Side-chain changes in a minibinder against a bacterial thioredoxin family protein

The target was a thioredoxin family protein from bacteria.

Target sequence: MTKFVKVFGPGCLKCETLYENVKKAAEELGIETFIEKVQDIKQMALFGVFKTPGLWIDGQVVSQGEVLSVEEIKKLLSK

Starting binder sequence: PSADEREEIMLAAVENGEEVSAQLLIRLIEEGEDAELYAEIFMKAIPFFSEDEIEKVVAKMKVAHKKFYADDYSPKDVDEYVDMMAAREKEVLQ

The two are predicted to dock like this:
């Protein structure tokens, strides 16, 4: 199964950590994942992301304002 | 009560559908550093605010968010982002 992921935020340390955690989670699950960084603040508002970093998976913002662990992201990607 | 305790109390009040004071939220924004939490409280509290109160809270949130994103985004883009937040939450209530 292929997952589409967006990581929202300005590219700060928290945002980069979340991005790397998504990559690692996808690698550990062995799933194909397309990950986009979205740094445009107006795009953040349009998707309803008002706390950064934000995490969007397959059409839904599943978290915002947190740097989720690899294990938390694996649970979200396995749904 | 500390700023953290006031934040938790106000968030709990809005989650329970209780009316909260715009003036108390403004004071919290002025005294604290957690711009994203104030946005969360505002978005849940907006049904209880008059248009004048919304305008006043938005002005304070813009100041707080410009400090929060000072290294990342222009002040104009941050102002638009806060305006979009308020507009989106009004639309959801309709």
């Amino acid at each position: 199964m292929t997952k589409f992921v967006k990581v929202f935020g300005p590219g700060c340390l928290k945002c980069e950590t979340l991005y790397e955690n998504v990559k690692k989670a996808a690698e550990e699950l062995g799933i194909e994942t397309f990950i986009e960084k979205v740094q445009d603040i107006k795009q953040m508002a349009l998707f309803g992301v008002f706390k950064t970093p934000g995490l969007w998976i397959d059409g839904q913002v599943v978290s915002q304002g947190e740097v989720l662990s690899v294990e938390e992201i694996k649970k979200l990607l396995s749904k | 009560p500390s700023a953290d305790e006031r934040e938790e109390i106000m968030l709990a009040a809005v989650e329970n559908g209780e009316e909260v004071s715009a003036q108390l939220l403004i004071r919290l924004i002025e005294e604290g550093e957690d711009a994203e939490l104030y946005a969360e409280i505002f978005m849940k509290a907006i049904p209880f605010f008059s248009e004048d109160e919304i305008e006043k809270v938005v002005a304070k949130m813009k100041v707080a968010h410009k400090k929060f994103y000072a290294d990342d985004y222009s002040p104009k883009d941050v102002d638009e982002y806060v305006d979009m937040m308020a507009a989106r939450e009004k639309e959801v209530l309709q």

Binding was never measured; every structure and outcome described here is a computed prediction.

Round 1. With the binder changes E36Q, F68Y and Y69Q, the variant was predicted to fall far behind the starting design. Binder E36, on helix 3, had rested against target K51 and hydrogen-bonded to target T52, including its backbone. On helix 4, Y69 had touched target I41, while F68 had no regular partner. The variant could not be placed reliably on the target. Losing the charge at 36 or the ring at 69 may have been responsible, but the three changes were not separated.

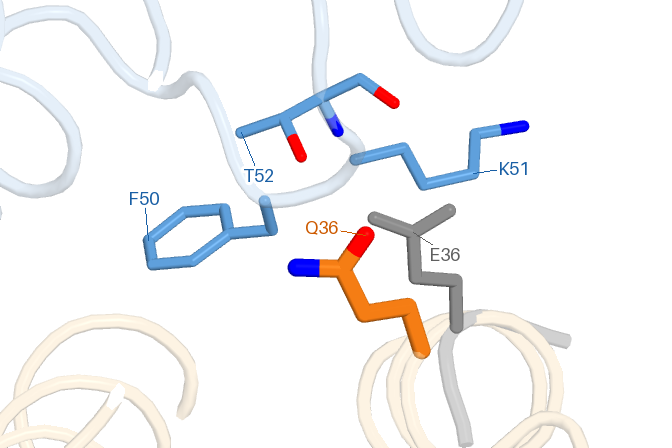
E36Q near target F50, K51 and T52, with the variant overlaid on the earlier pose, the old side chain in gray, the new one in orange and target residues in blue. Each close-up shows one of several predicted models, with close polar atoms joined by dashes; the text goes by what most predictions agree on, which may be fewer bonds.

Round 2. V92A, placed in the starting design, seemed to favor predicted binding. Neither valine nor the smaller alanine made lasting contact with the target from this helix 5 position, so the interface did not explain the gain. Alanine generally suits a helix better than valine and may have steadied this one. The change was kept.

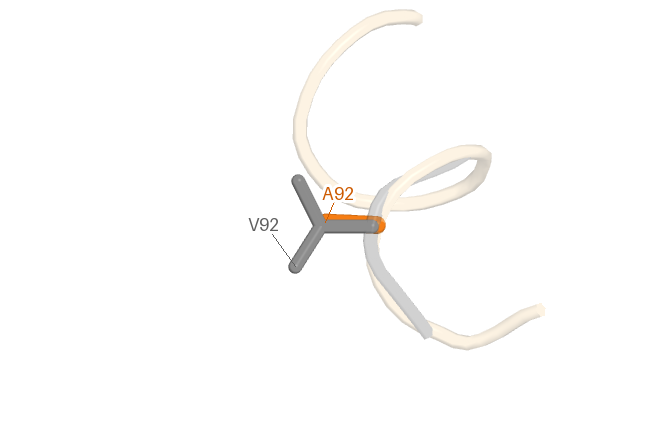
V92A on the binder, with no target residue near enough to draw.

Round 3. Predicted affinity after D72H: sharply reduced against the best design so far. The aspartate, in a binder loop, had lain against target P10. With a larger, mostly neutral histidine there, no dependable binding arrangement emerged, leaving no new contacts from which to read a cause. D72 stayed.

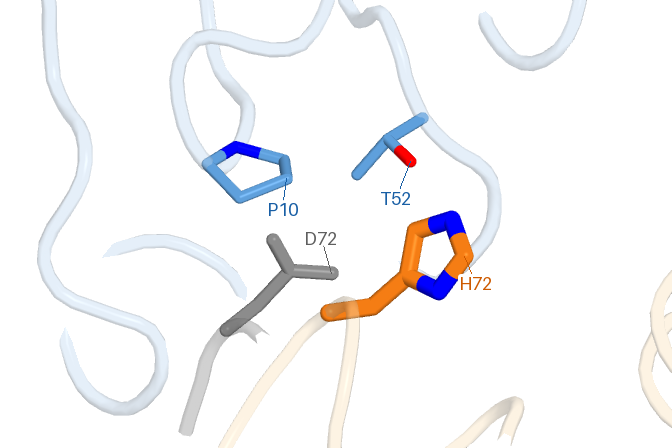
D72H near target P10 and T52, with the variant overlaid on the earlier pose.

Round 4. When D72H and Y81M went in together, the best design so far remained the better predicted binder. H72 touched target P10 as the aspartate had. Binder Y81, on helix 5, had spanned target I41, M44, A45 and F50 and hydrogen-bonded to the backbone of target V49. Methionine reached only I41 and F50 and lacked the hydroxyl for that bond, a plausible source of the loss. Neither change was kept.

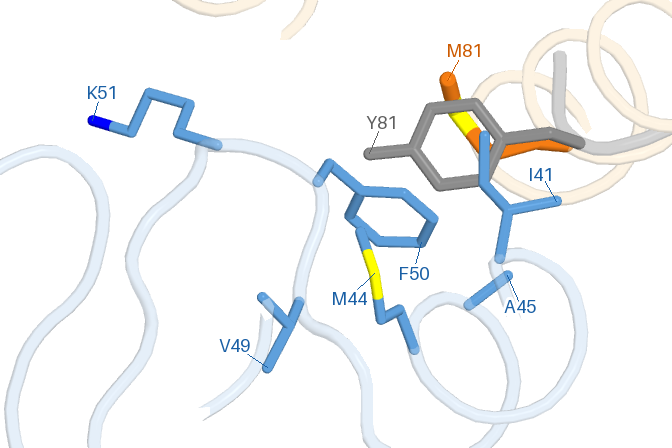
Y81M among target I41, M44, A45, V49, F50 and K51.

Round 5. E89A and E91R, added to the best design so far, appeared favorable to modelled binding. Both positions lay on helix 5, and neither engaged the target consistently before or after. Removing two negative charges and adding a positive one may have improved the charge balance of an acidic binder, though the contacts offered no explanation. Both changes were carried forward.

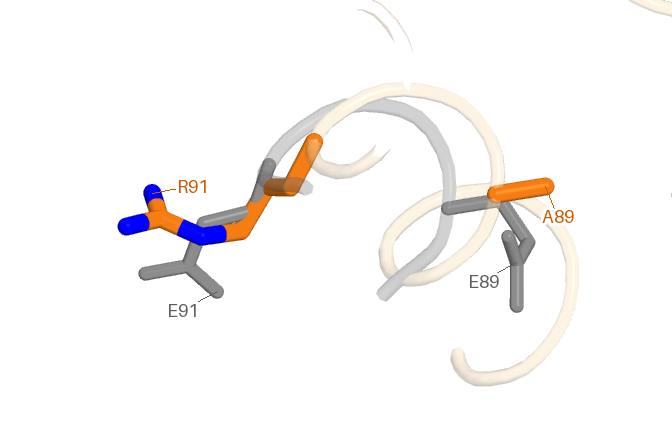
E89A and E91R on the binder, with no target residue within drawing range.

Round 6. Computed affinity after M84V and R88Q: reduced. On binder helix 5, M84 had covered target A45 and L46, and R88 had lain along target G48 and F50. Valine retained only A45, and glutamine only F50. The shorter side chains probably covered too little of this nonpolar surface, and both were discarded.

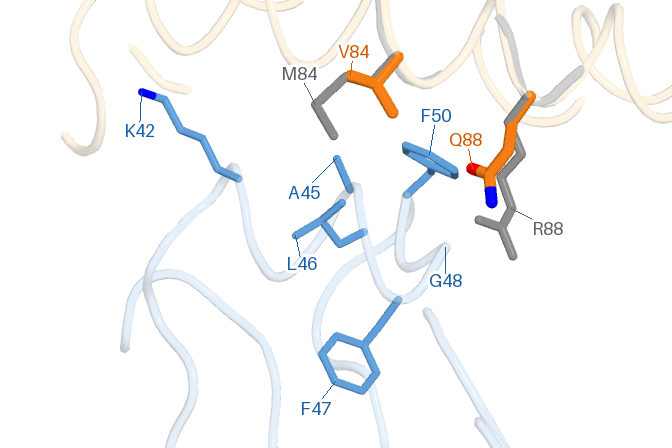
R88Q and M84V beside target K42, A45, L46, F47, G48 and F50.

Round 7. With Y73H, E80K and M84I in place, the variant was expected to bind far less well than the best design so far. Binder loop residue Y73 had nestled against target P10, Q39 and I41 and hydrogen-bonded to the Q39 backbone. Histidine kept that bond and added one to the I41 backbone, but packed only against I41. E80K replaced a salt bridge to target K42 with a like-charged residue that found no partner, and I84 held target A45 without L46. Elsewhere, binder D77 met target K42 and binder V78 met target I41, while binder D72 left target P10. The lost packing and charge pairing presumably outweighed the additions. Nothing was kept.

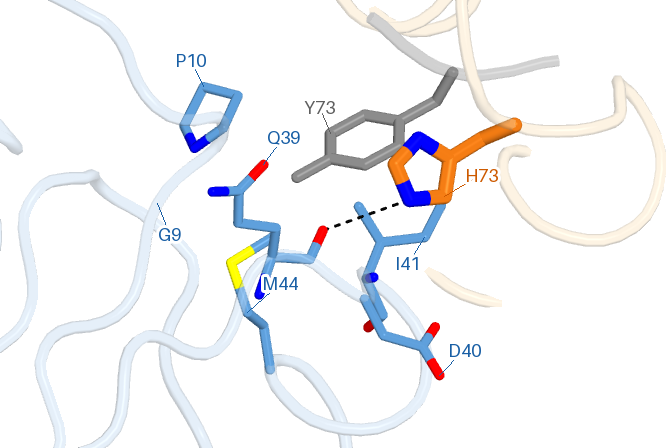
Y73H among target G9, P10, Q39, D40, I41 and M44.

Round 8. Y73D and D77W, placed in the best design so far, seemed strongly unfavorable to predicted binding. The first put a small charged group where a ring had met target P10, Q39 and I41. The second put a bulky ring on helix 5, where D77 had formed a salt bridge with target K42. Either could have been costly, but the variant's position on the target was too uncertain to tell. Both were dropped.

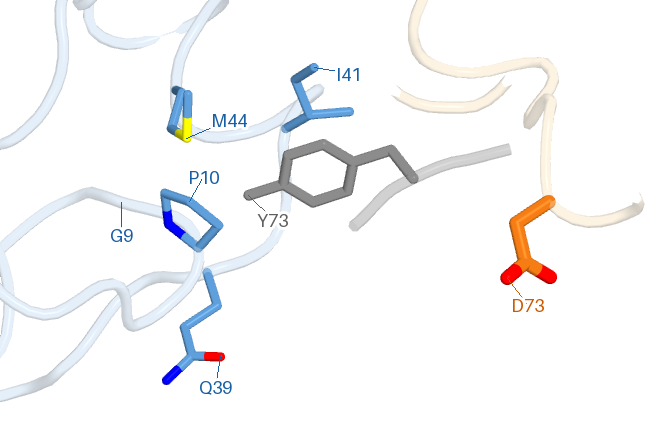
Y73D near target P10, Q39, I41 and M44, with the variant overlaid on the earlier pose.

Round 9. Expected affinity after D77Y and E80D: greatly reduced. Binder Y77 leaned on target I41 and K42 but could not replace the aspartate's salt bridge to K42. D80, although shorter than glutamate, preserved both packing and charge pairing with that lysine. This suggested that K42 was better served by two acidic neighbors, though the shortening at 80 may also have mattered. D77 and E80 stayed.

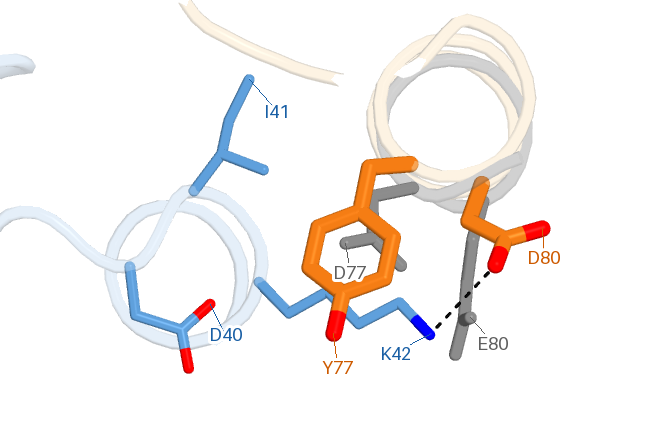
D77Y and E80D beside target D40, I41 and K42.

Round 10. Once E40F and E80H were made, the best design so far was the better predicted binder by a wide margin. Binder E40, on helix 3, had formed a salt bridge with target K51, as binder E80 had with target K42. Phenylalanine and histidine only grazed those lysines. Losing both charge pairs was the likely cause, and the changes were set aside.

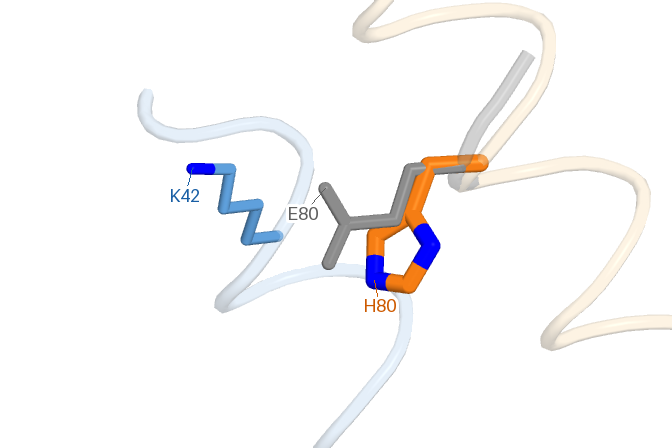
E80H next to target K42.

Round 11. V78I and M84V, introduced into the best design so far, appeared to weaken computed binding. Position 78, on helix 5, merely brushed target I41 with either side chain. V84 again touched target A45 but not L46, and the salt bridge from binder E80 to target K42 also disappeared. The contacts pointed toward position 84, without excluding an effect of V78I. Neither change was retained.

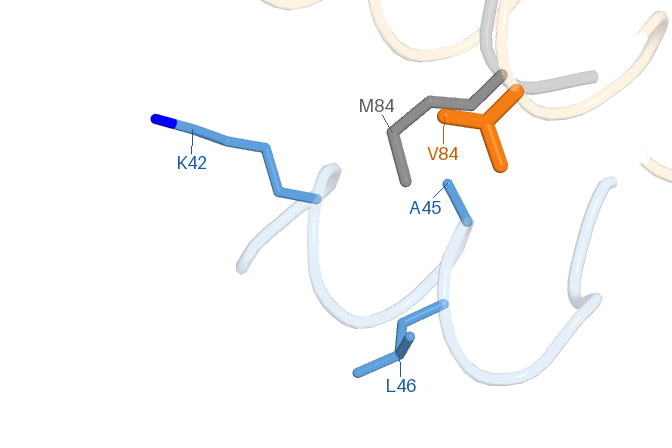
M84V beside target K42, A45 and L46.

Round 12. Predicted affinity after E36R: much reduced. Arginine preserved the hydrogen bonds to target T52, but gave up the packing against target K51 and brought a positive charge close to target K14. A new salt bridge from binder E7 to target K51 evidently did not compensate. Repulsion in this lysine-flanked site was a reasonable explanation, and E36 stayed.

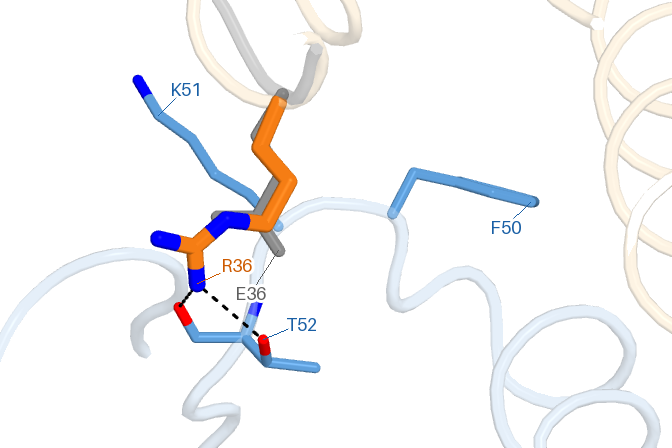
E36R beside target F50, K51 and T52.

Round 13. With E80M, Y81L and M85A, the variant was predicted to trail the best design so far by a long way. These helix 5 changes removed the acid paired with target K42, the tyrosine that covered the patch around target I41 and bonded to target V49, and the methionine resting on target F50. No trustworthy complex was obtained, so the loss could not be divided among them. All three were rejected.

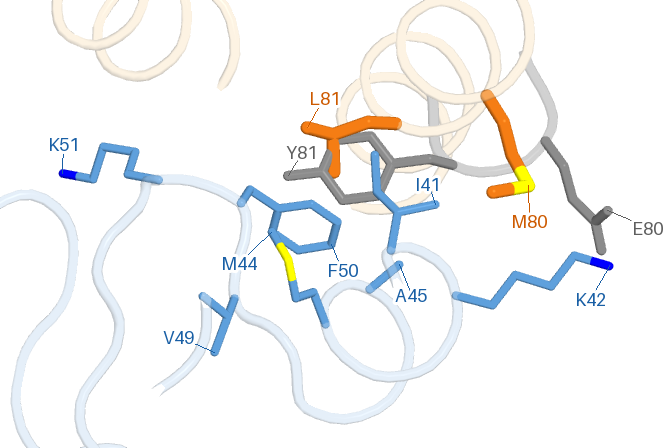
Y81L and E80M near target I41, K42, M44, A45, V49 and F50, with the variant overlaid on the earlier pose.

Round 14. E7G and D72H, placed in the best design so far, seemed favorable to predicted binding. Position 7, on binder helix 1, had no persistent target contact as either residue, and H72 lay against target P10 just as D72 had. The contacts did not explain the gain. D72H alone had fared very poorly in round 3, so its effect may have depended on E7G or on the E89A and E91R changes adopted since. Both new changes were kept.

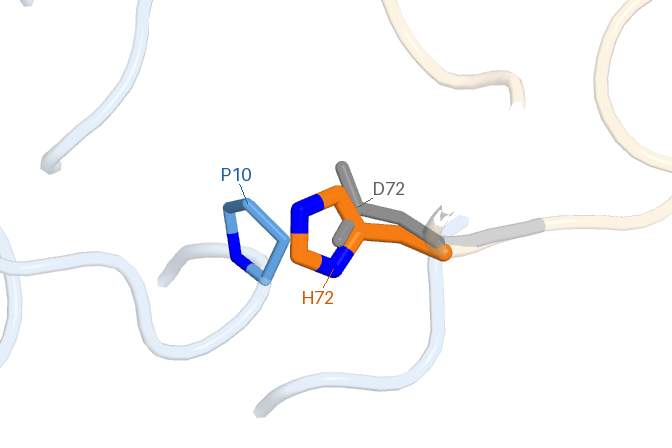
D72H next to target P10.

Round 15. Modelled affinity after A39M, P47K and H72F: improved. On binder helix 3, M39 reached target F50, which alanine had not, while position 47 remained without a steady partner. In the loop, F72 touched target C12 as well as P10. Neighboring contacts shifted too: binder E40 gained target F50, binder M84 gained target K42 and binder M85 gained target A45, while binder M43, Y81 and R88 lost F50. The added nonpolar contact at 39 and 72 probably helped, although no change was isolated. All three were carried forward.

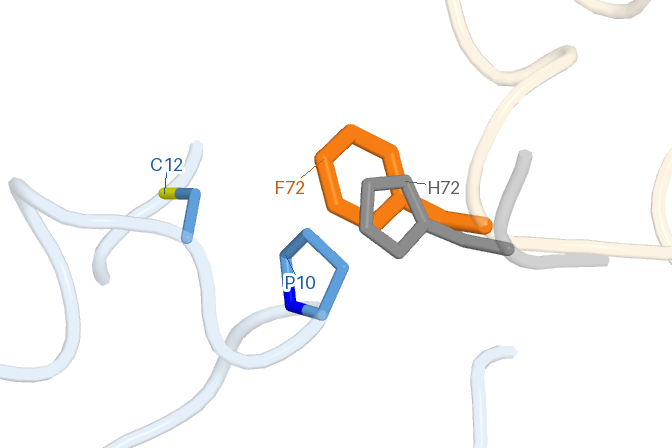
H72F beside target P10 and C12.

Round 16. When M39A, Y81G and M85I went in, the best design so far stayed ahead in predicted binding. A39 lost target F50, which binder M43 picked up again. G81 only skimmed target I41, K42 and A45, giving up the tyrosine's packing and its bond to target V49, though binder Y73 now reached target M44. I85 kept target F50 but lost A45 and G48. Thinner packing, perhaps together with glycine loosening helix 5, could account for the decline. None of the changes was adopted.

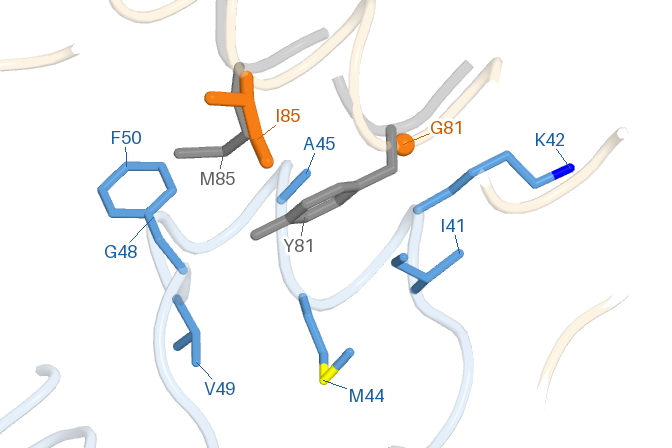
Y81G and M85I among target I41, K42, M44, A45, G48, V49 and F50.

Round 17. M84I, placed alone in the best design so far, appeared unfavorable to computed binding. Isoleucine maintained contact with target K42 and A45 but not L46, and binder Y81 lost its hydrogen bond to the backbone of target V49. As with valine, a short, branched side chain seemed to lack methionine's reach. M84 stayed.

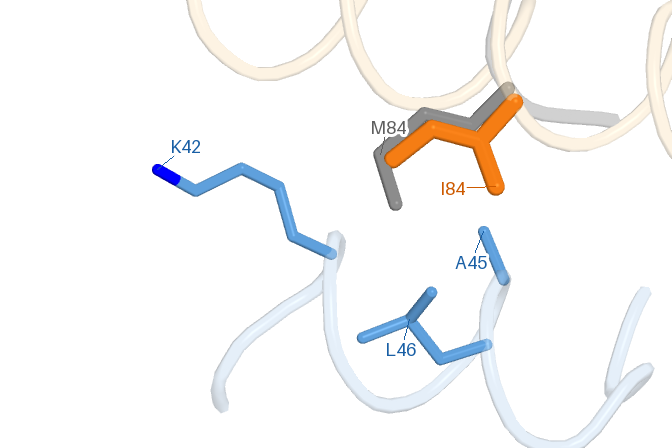
M84I beside target K42, A45 and L46.

The best design overall came from round 15 and differed from the start by E7G, A39M, P47K, D72F, E89A, E91R and V92A. It was predicted to bind far better than the starting design, with a confidently modelled interface.

Final binder sequence: PSADERGEIMLAAVENGEEVSAQLLIRLIEEGEDAELYMEIFMKAIKFFSEDEIEKVVAKMKVAHKKFYADFYSPKDVDEYVDMMAARAKRALQ

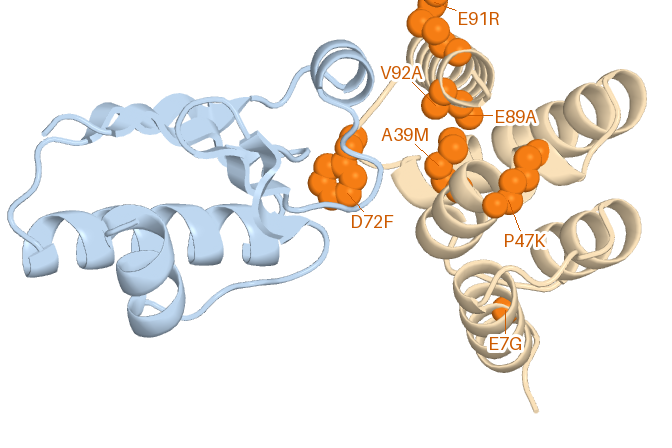
The whole final complex, with the target in pale blue, the binder in pale orange and side chains that differ from the start as orange spheres.

The predictions favored a binder that covered the target's nonpolar surface and met its lysines with acids. On binder helix 5, that meant a tyrosine at 81, covering target I41, M44 and A45 and bonding to the V49 backbone, and long, flexible methionines at 84 and 85, reaching target L46 and F50 respectively. Binder R88 lay over target G48 and bonded to the backbone of target L46. Aromatic binder residues Y69, F72 and Y73 together covered target P10, C12 and I41, while binder M39 added contact with target F50. The favored acids were binder E36 by target K51 and T52, binder E40 by target K51, and binder E80, probably aided by D77, by target K42.

The predictions disfavored arginine at binder position 36 and isoleucine at 84, each tested alone. On the less direct evidence of combined changes, they also disfavored valine at 84, removing the lysine-facing acids and replacing the interface tyrosines with smaller residues. Histidine at 72 gave mixed results that seemed to depend on the surrounding sequence. Away from the interface, the predictions favored A92 and the pairing of A89 with R91, possibly through helix stability and charge balance.